Engineer: The target is a diverged, protein kinase-like putative aminoglycoside phosphotransferase from Paenibacillaceae.

Target sequence: MKIGELLGIGNTARVYRWGKTEVIKIFYDQSSAINEAKNAEIINNLKLRSPNYSGLVEYEGKIGIVYERIDGPTMLWYIEPTERSISYNANLMANLQYEIHNVENKIFPNLKPEITNKINNSQEISNHEKQIIIDMLNSLPDGNTICHYDFHPDNIIISPNGPIIIDWLNLLVGNQEADVTRTSMMIQSRSLPPNVPSWLMNREFRELFNKEYLTEYIKLTDMNDGFLERWMIPTLAARIDEMQGEYRQEIKDKLQIRLKK

Starting minibinder: SLARKVAFLIRAIRILLRLNPDADPDDREKLKALLDTLERHGAELTAADVERIYNGILAFGEADAKRKGLPPSSRGRSSWAPGLSARL

Predicted complex (target, then binder):
């Protein structure tokens, strides 16, 4: 069986058409493929809005993962530059994330250990600051909740059969406050990838989207709004080494401002 | 289930051994030993055994990436990536 049309290029893989109803993700490195496949095995057995997972394959000396093809734009490109569209989709995103956070699971919590590992491995944070940040993380609540941990409008496909959530590579289990904080951090970024829609370029629309998203999530969960500031320092610290250039510098600047207060 | 995780690990190791004939012989022998354990004793493995074996597979992948001059595993690499969008 041969790959078809190139459908997308990501940080870890290229995605091609695979027969009539599927896609194959062909990975640049073997560890990324194994890690994603492990997550795909986990989520495939949960009641989540995820693409059906068909398995690991070999293709021309590389590892691939076969998934159901999901047709439609991502929410990022579905959103129109109007307050109505932004509010509607922000509320939808909050409800989708709430749905994830209520899925029953028996996975051992790994969120704090994984964030601690990211912080400790950073060359951008002093050892003194690392200890301060890890102490803050350790004081935050634990949990047993599925956290997508890369949840944003470009990982939600608006399909004819309803929204589908993709790219579960960053799956963690812990407190849902961490997941919401990371999503809010991403939405509020001023450093944007190339080729984004106009609504995301507009600061007022980004702020409206974030506000509507958080308001709806807080309403759904009866949480207070103080958790964002409590989780933000560890969330920013763990993000630094995921980013380069201006994106990394923005995260570092935000972290330093909070550490100096 | 644990049986499903064992089947996944068997498949993953077989692929890695096939794709990396030139990997460090000691590392390859470690994978072969893990595969033998899974094939002979998979039904008897605990969840801790399965996690240990999974970590062994990750260690192999990291060593292989380093030998090839590739960046470390992308666990937790995330961005507002220009997306993987399914298309007709």
């Amino acid at each position: 069986m041969k790959i078809g049309e190139l459908l997308g290029i990501g940080n870890t893989a290229r995605v091609y058409r695979w027969g009539k109803t599927e896609v194959i993700k062909i990975f640049y490195d073997q560890s990324s493929a194994i890690n994603e496949a492990k997550n795909a095995e986990i989520i495939n057995n949960l009641k989540l809005r995820s693409p059906n997972y068909s398995g690991l394959v070999e293709y021309e000396g590389k590892i691939g993962i076969v998934y159901e093809r999901i047709d439609g734009p991502t929410m990022l490109w579905y959103i129109e530059p109007t307050e109505r569209s932004i509010s509607y989709n922000a509320n939808l995103m909050a409800n989708l994330q709430y749905e994830i956070h209520n899925v029953e699971n028996k996975i051992f919590p790994n969120l704090k250990p994984e964030i601690t590992n990211k912080i400790n491995n950073s060359q951008e944070i002093s050892n003194h600051e690392k200890q301060i940040i890890i102490d803050m993380l350790n004081s935050l609540p634990d949990g047993n909740t599925i956290c997508h941990y890369d949840f944003h409008p470009d990982n939600i496909i608006i399909s004819p059969n309803g929204p589908i959530i993709i790219d579960w590579l960053n799956l963690l289990v812990g407190n849902q406050e961490a997941d919401v904080t990371r999503t809010s951090m991403m939405i509020q970024s001023r450093s944007l990838p190339p080729n984004v829609p106009s609504w995301l370029m507009n600061r007022e629309f980004r702020e409206l989207f974030n506000k509507e998203y958080l308001t709806e999530y807080i309403k759904l969960t009866d949480m207070n709004d103080g958790f964002l500031e409590r989780w933000m320092i560890p969330t920013l610290a763990a993000r630094i080494d995921e980013m380069q250039g201006e994106y990394r510098q923005e995260i570092k600047d935000k972290l330093q401002i909070r550490l100096k207060k | 289930s644990l049986a499903r995780k064992v089947a996944f690990l068997i498949r993953a190791i077989r692929i890695l051994l096939r794709l990396n004939p030139d990997a460090d012989p000691d590392d390859r022998e470690k994978l072969k030993a893990l595969l033998d354990t899974l094939e002979r004793h998979g039904a008897e493995l605990t969840a801790a055994d399965v996690e240990r074996i999974y970590n062994g597979i990750l260690a192999f992948g990291e060593a292989d990436a380093k030998r090839k001059g590739l960046p470390p595993s992308s666990r937790g690499r995330s961005s507002w990536a220009p997306g993987l969008s399914a298309r007709l």

Analyst: All the structures and binding outcomes we discuss are computed predictions, not measurements.

Engineer: What does G61I do in the binder's third helix?

Analyst: It ranks better than the start and becomes the working design. Glycine only grazes target Ser31, whereas isoleucine rests against target Gln30, Ser31 and Ile34. Binder Leu58 also meets that Ile34, although binder Glu62 loses its backbone hydrogen bond to target Ser31. The added nonpolar bulk probably fills a gap against the target helix.

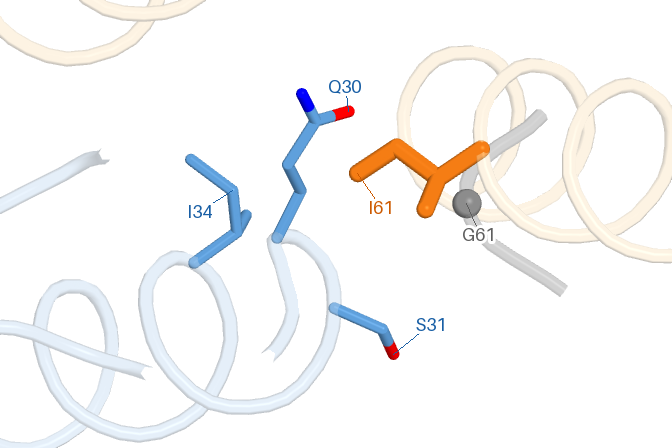
G61I is shown with the old side chain in gray, the new one in orange, and target Gln30, Ser31 and Ile34 in blue. These views use one predicted model apiece and draw its polar contacts as dashes; some don't hold up in repeat predictions, and the text doesn't count them.

Engineer: And Y54L, in the same helix?

Analyst: The ranking is about level, so Tyr54 stays. Leucine still meets target Lys38 but gives up tyrosine's contact with target Ile34 and hydrogen bond to target Asn35. Binder Glu51's salt bridge to that lysine also goes, without evident cost.

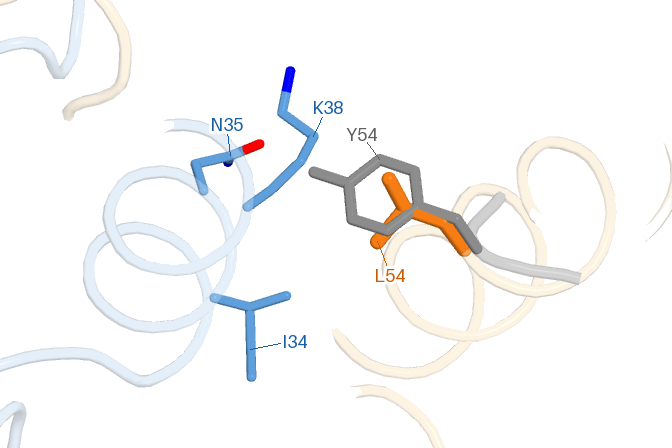
Y54L appears with target Ile34, Asn35 and Lys38.

Engineer: How does R77A fare in the binder's tail loop?

Analyst: It ranks much like the working design and is not kept. Arginine's backbone hydrogen bond to target Asn170 gives way to alanine's faint contact with target Glu242. Binder Ser73 gains a hydrogen bond to target Asp29 while binder Leu88 loses its packing, so the changes may offset each other.

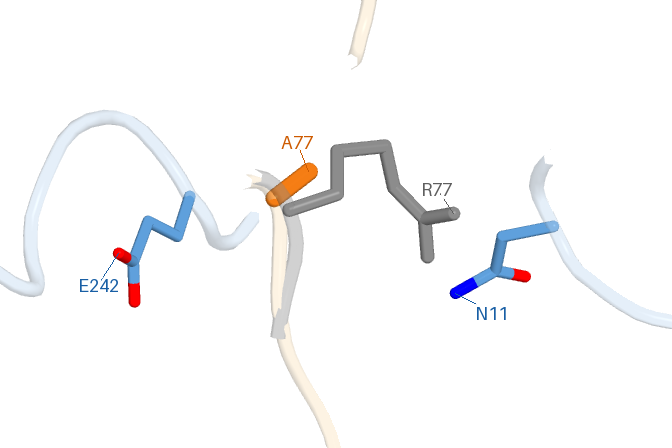
R77A is drawn with target Asn11 and Glu242.

Engineer: What about L88Y, at the tail's tip?

Analyst: There is no real change in rank, and leucine remains. Tyrosine keeps leucine's contacts with target Val23, Pro51 and Ile166 and adds target Tyr67, Ile70 and Ile157. A ring suits this mostly hydrophobic patch, so the contacts don't explain the lack of gain.

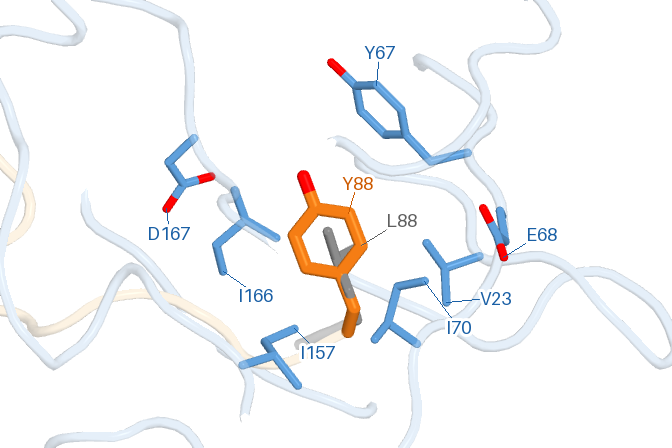
L88Y is shown among target Val23, Tyr67, Glu68, Ile70, Ile157, Ile166 and Asp167.

Engineer: And a smaller side chain there, L88V?

Analyst: This mutant also ranks about the same and is set aside. Valine holds no lasting contact with the patch that leucine covers. With both larger and smaller residues neutral, the tip seems to contribute little.

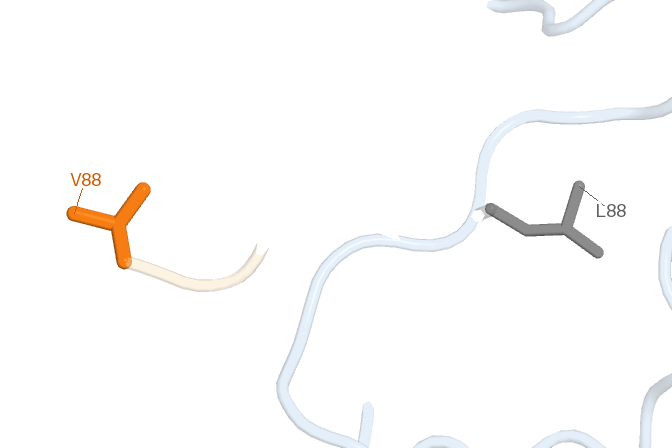
L88V is shown with the old binder overlaid on the new pose.

Engineer: What happens with L84G, also in the tail?

Analyst: The ranking hardly moves, so Leu84 is retained. Leucine only skims target Ile9, Gly10 and Asn11, and glycine still skims the latter two. There is presumably little packing to lose.

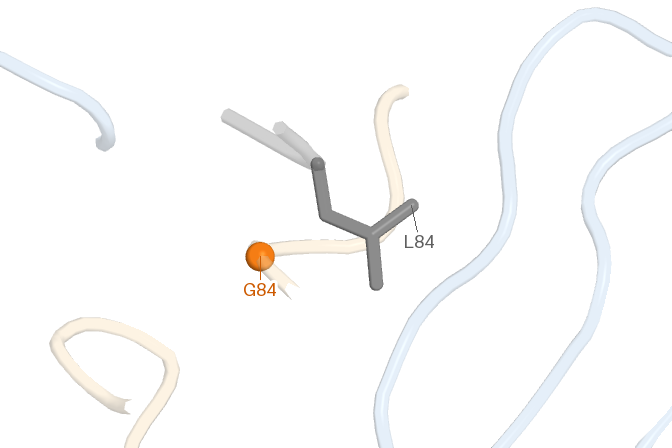
L84G appears with the old binder superimposed on the new pose.

Engineer: How about A81F, in that same loop?

Analyst: It ranks neither better nor worse, and alanine stays. Alanine brushes target Asp154 and Pro193, while phenylalanine lies against target Pro193 and Tyr247, both natural partners for a ring. Binder Leu88 loses contact with target Val23, but the exchange brings no predicted advantage.

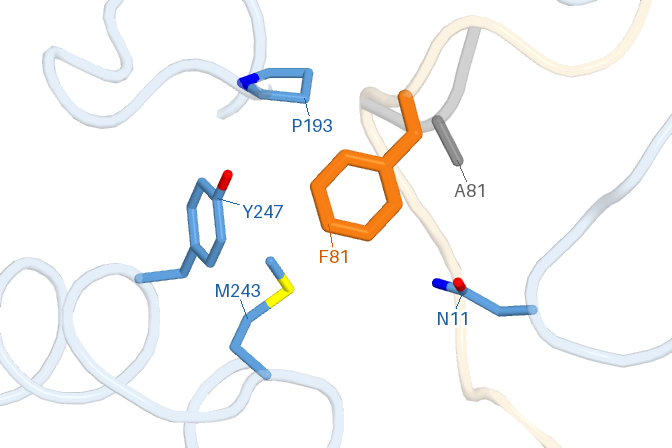
A81F is drawn with target Asn11, Pro193, Met243 and Tyr247.

Engineer: What does K5L do in the binder's first helix?

Analyst: This replacement ranks better and joins G61I in the working design. Lysine has no consistent partner, but leucine nestles against target Ile42 and Ile107. Binder Val50, Glu51 and Tyr54 also come against target Phe108. Some contacts go, including binder Glu51's salt bridge with target Lys38, but covering this hydrophobic surface with two helices probably outweighs them.

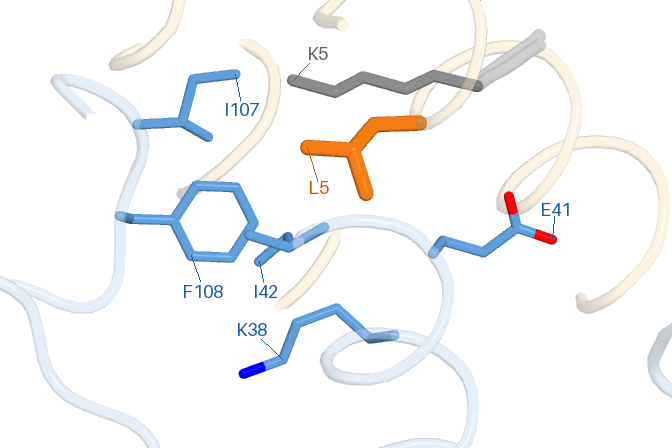
K5L is shown with target Lys38, Glu41, Ile42, Ile107 and Phe108.

Engineer: Back in the tail, how does W80H compare?

Analyst: It roughly ties with the new working design, which keeps Trp80. Tryptophan lies against target His152, Pro153, Met186, Ile187 and Leu200 and hydrogen-bonds to that methionine's backbone. The smaller histidine merely grazes target Arg239, Met243 and Tyr247. Binder Ser78 loses its hydrogen bond to target Asp150, while binder Ser73 gains one to target Asp29. Why so much lost packing is tolerated is unclear.

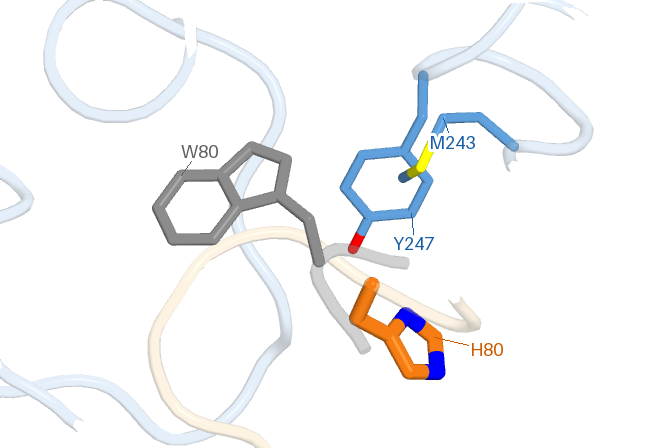
W80H appears with target Met243 and Tyr247, with the old binder overlaid on the new pose.

Engineer: And R11Y, in the first helix?

Analyst: Its rank is essentially unchanged, so arginine remains. Arginine just reaches target Leu56, whereas tyrosine leans on it and hydrogen-bonds to its backbone. Closer contact with this strand apparently adds little.

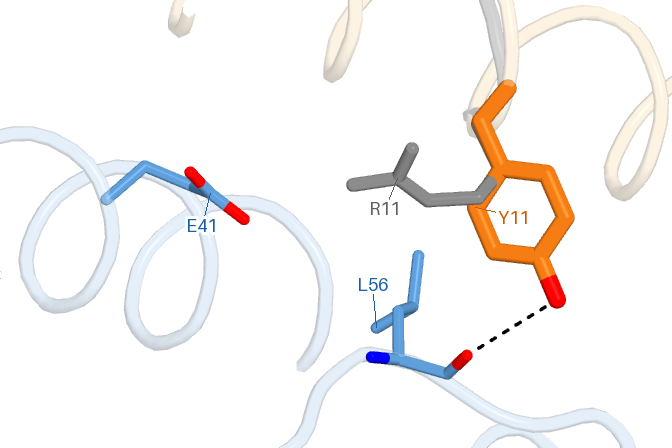
R11Y is drawn with target Glu41 and Leu56.

Engineer: What comes of E51A, in the third helix?

Analyst: The mutant ranks on a par with the working design and is not adopted. Both residues touch target Phe108. Alanine removes a negative charge near target Glu114, which should ease repulsion. Lost contacts, between binder Val50 and target Phe108 and between binder Trp80 and target Ile187, may cancel any benefit.

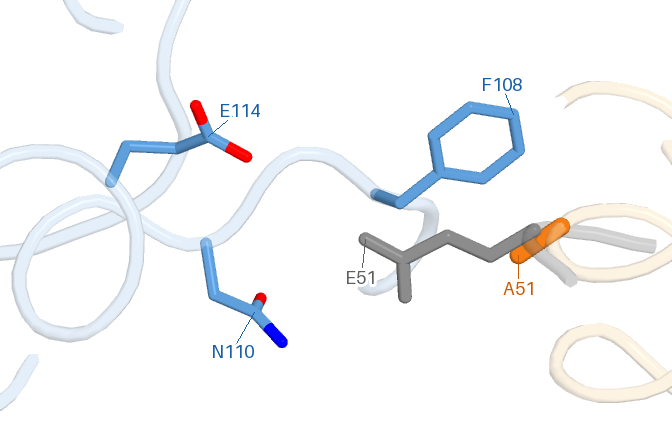
E51A is shown with target Phe108, Asn110 and Glu114.

Engineer: How does R87F do, near the tail's end?

Analyst: It makes little difference to the ranking, and Arg87 stays. Arginine has no stable target contact, while phenylalanine finds a nonpolar partner in target Ile166. Meanwhile binder Trp80 loses touch with target Ile187, so packing may simply be traded along the tail.

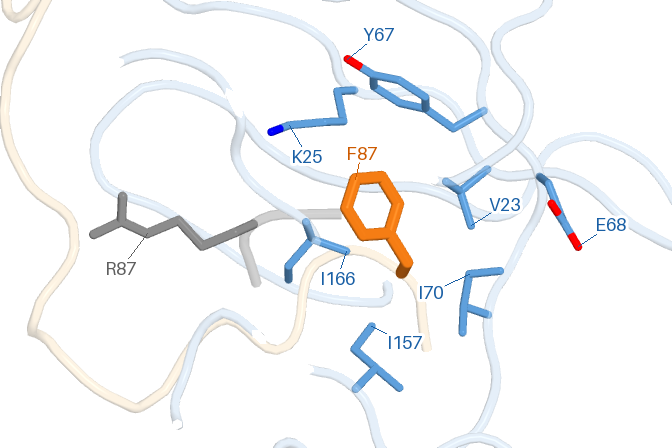
R87F appears among target Val23, Lys25, Tyr67, Glu68, Ile70, Ile157 and Ile166, with the old binder superimposed on the new pose.

Engineer: What about W80V?

Analyst: Valine ranks about even with tryptophan and is not carried forward. The ring's broad packing and hydrogen bond give way to glancing contacts with target Asp154, Pro193 and Arg239, and binder Ser73 again bonds to target Asp29. Together with the histidine mutant, this suggests the ranking does not depend on Trp80.

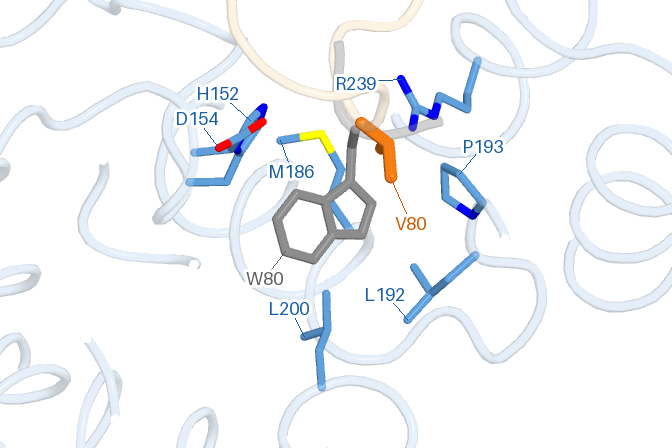
W80V is drawn with target His152, Asp154, Met186, Leu192, Pro193, Leu200 and Arg239.

Engineer: And reversing a charge with E51R?

Analyst: The rank holds about steady, so Glu51 remains. Arginine keeps the contact with target Phe108, removes the like charge near target Glu114 and hydrogen-bonds to the backbone of target Ile107. Binder Leu2 and Ala47 also reach that isoleucine, but binder Leu5 loses target Ile42. Since alanine is neutral too, charge here seems unimportant.

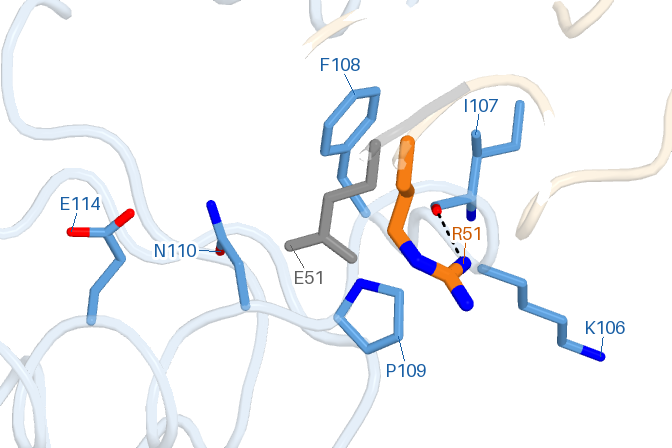
E51R is shown with target Lys106, Ile107, Phe108, Pro109, Asn110 and Glu114.

Engineer: Which design is best overall?

Analyst: The one carrying G61I and K5L. It ranks far better than the start, and its interface is predicted with confidence.

Final sequence: SLARLVAFLIRAIRILLRLNPDADPDDREKLKALLDTLERHGAELTAADVERIYNGILAFIEADAKRKGLPPSSRGRSSWAPGLSARL

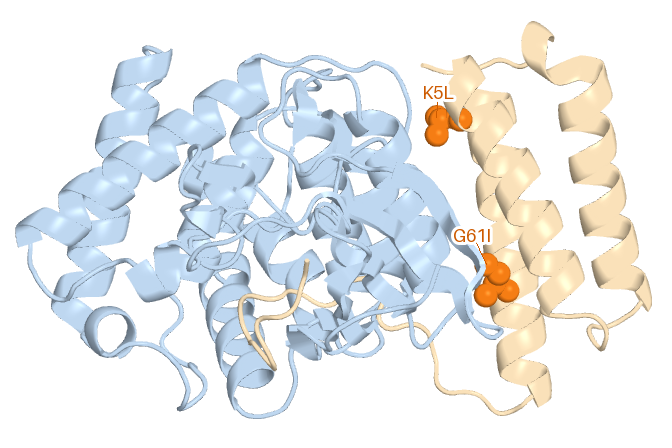
The final complex shows the target in pale blue and the binder in pale orange, with the K5L and G61I side chains as orange spheres.

Engineer: So what does this target want from a binder?

Analyst: The predictions favor aliphatic side chains where the binder's helices leave target surface uncovered: Ile61 against target Gln30, Ser31 and Ile34, and Leu5 against target Ile42 and Ile107.

Around them, the modelled interface uses binder Phe8's ring against the target helix bearing Lys38, and nonpolar binder Ile15 and Leu19 against target Ile63. Binder Arg18 and Arg75 form salt bridges with target Glu58 and Glu114, respectively. None of these is varied, so their importance is inferred from contacts alone.

The predictions argue against leaving glycine at binder position 61 or lysine at position 5. They show no clear preference among the side chains tried at positions 11, 51 and 54 or in the tail, so avoid judging a replacement by added contacts alone.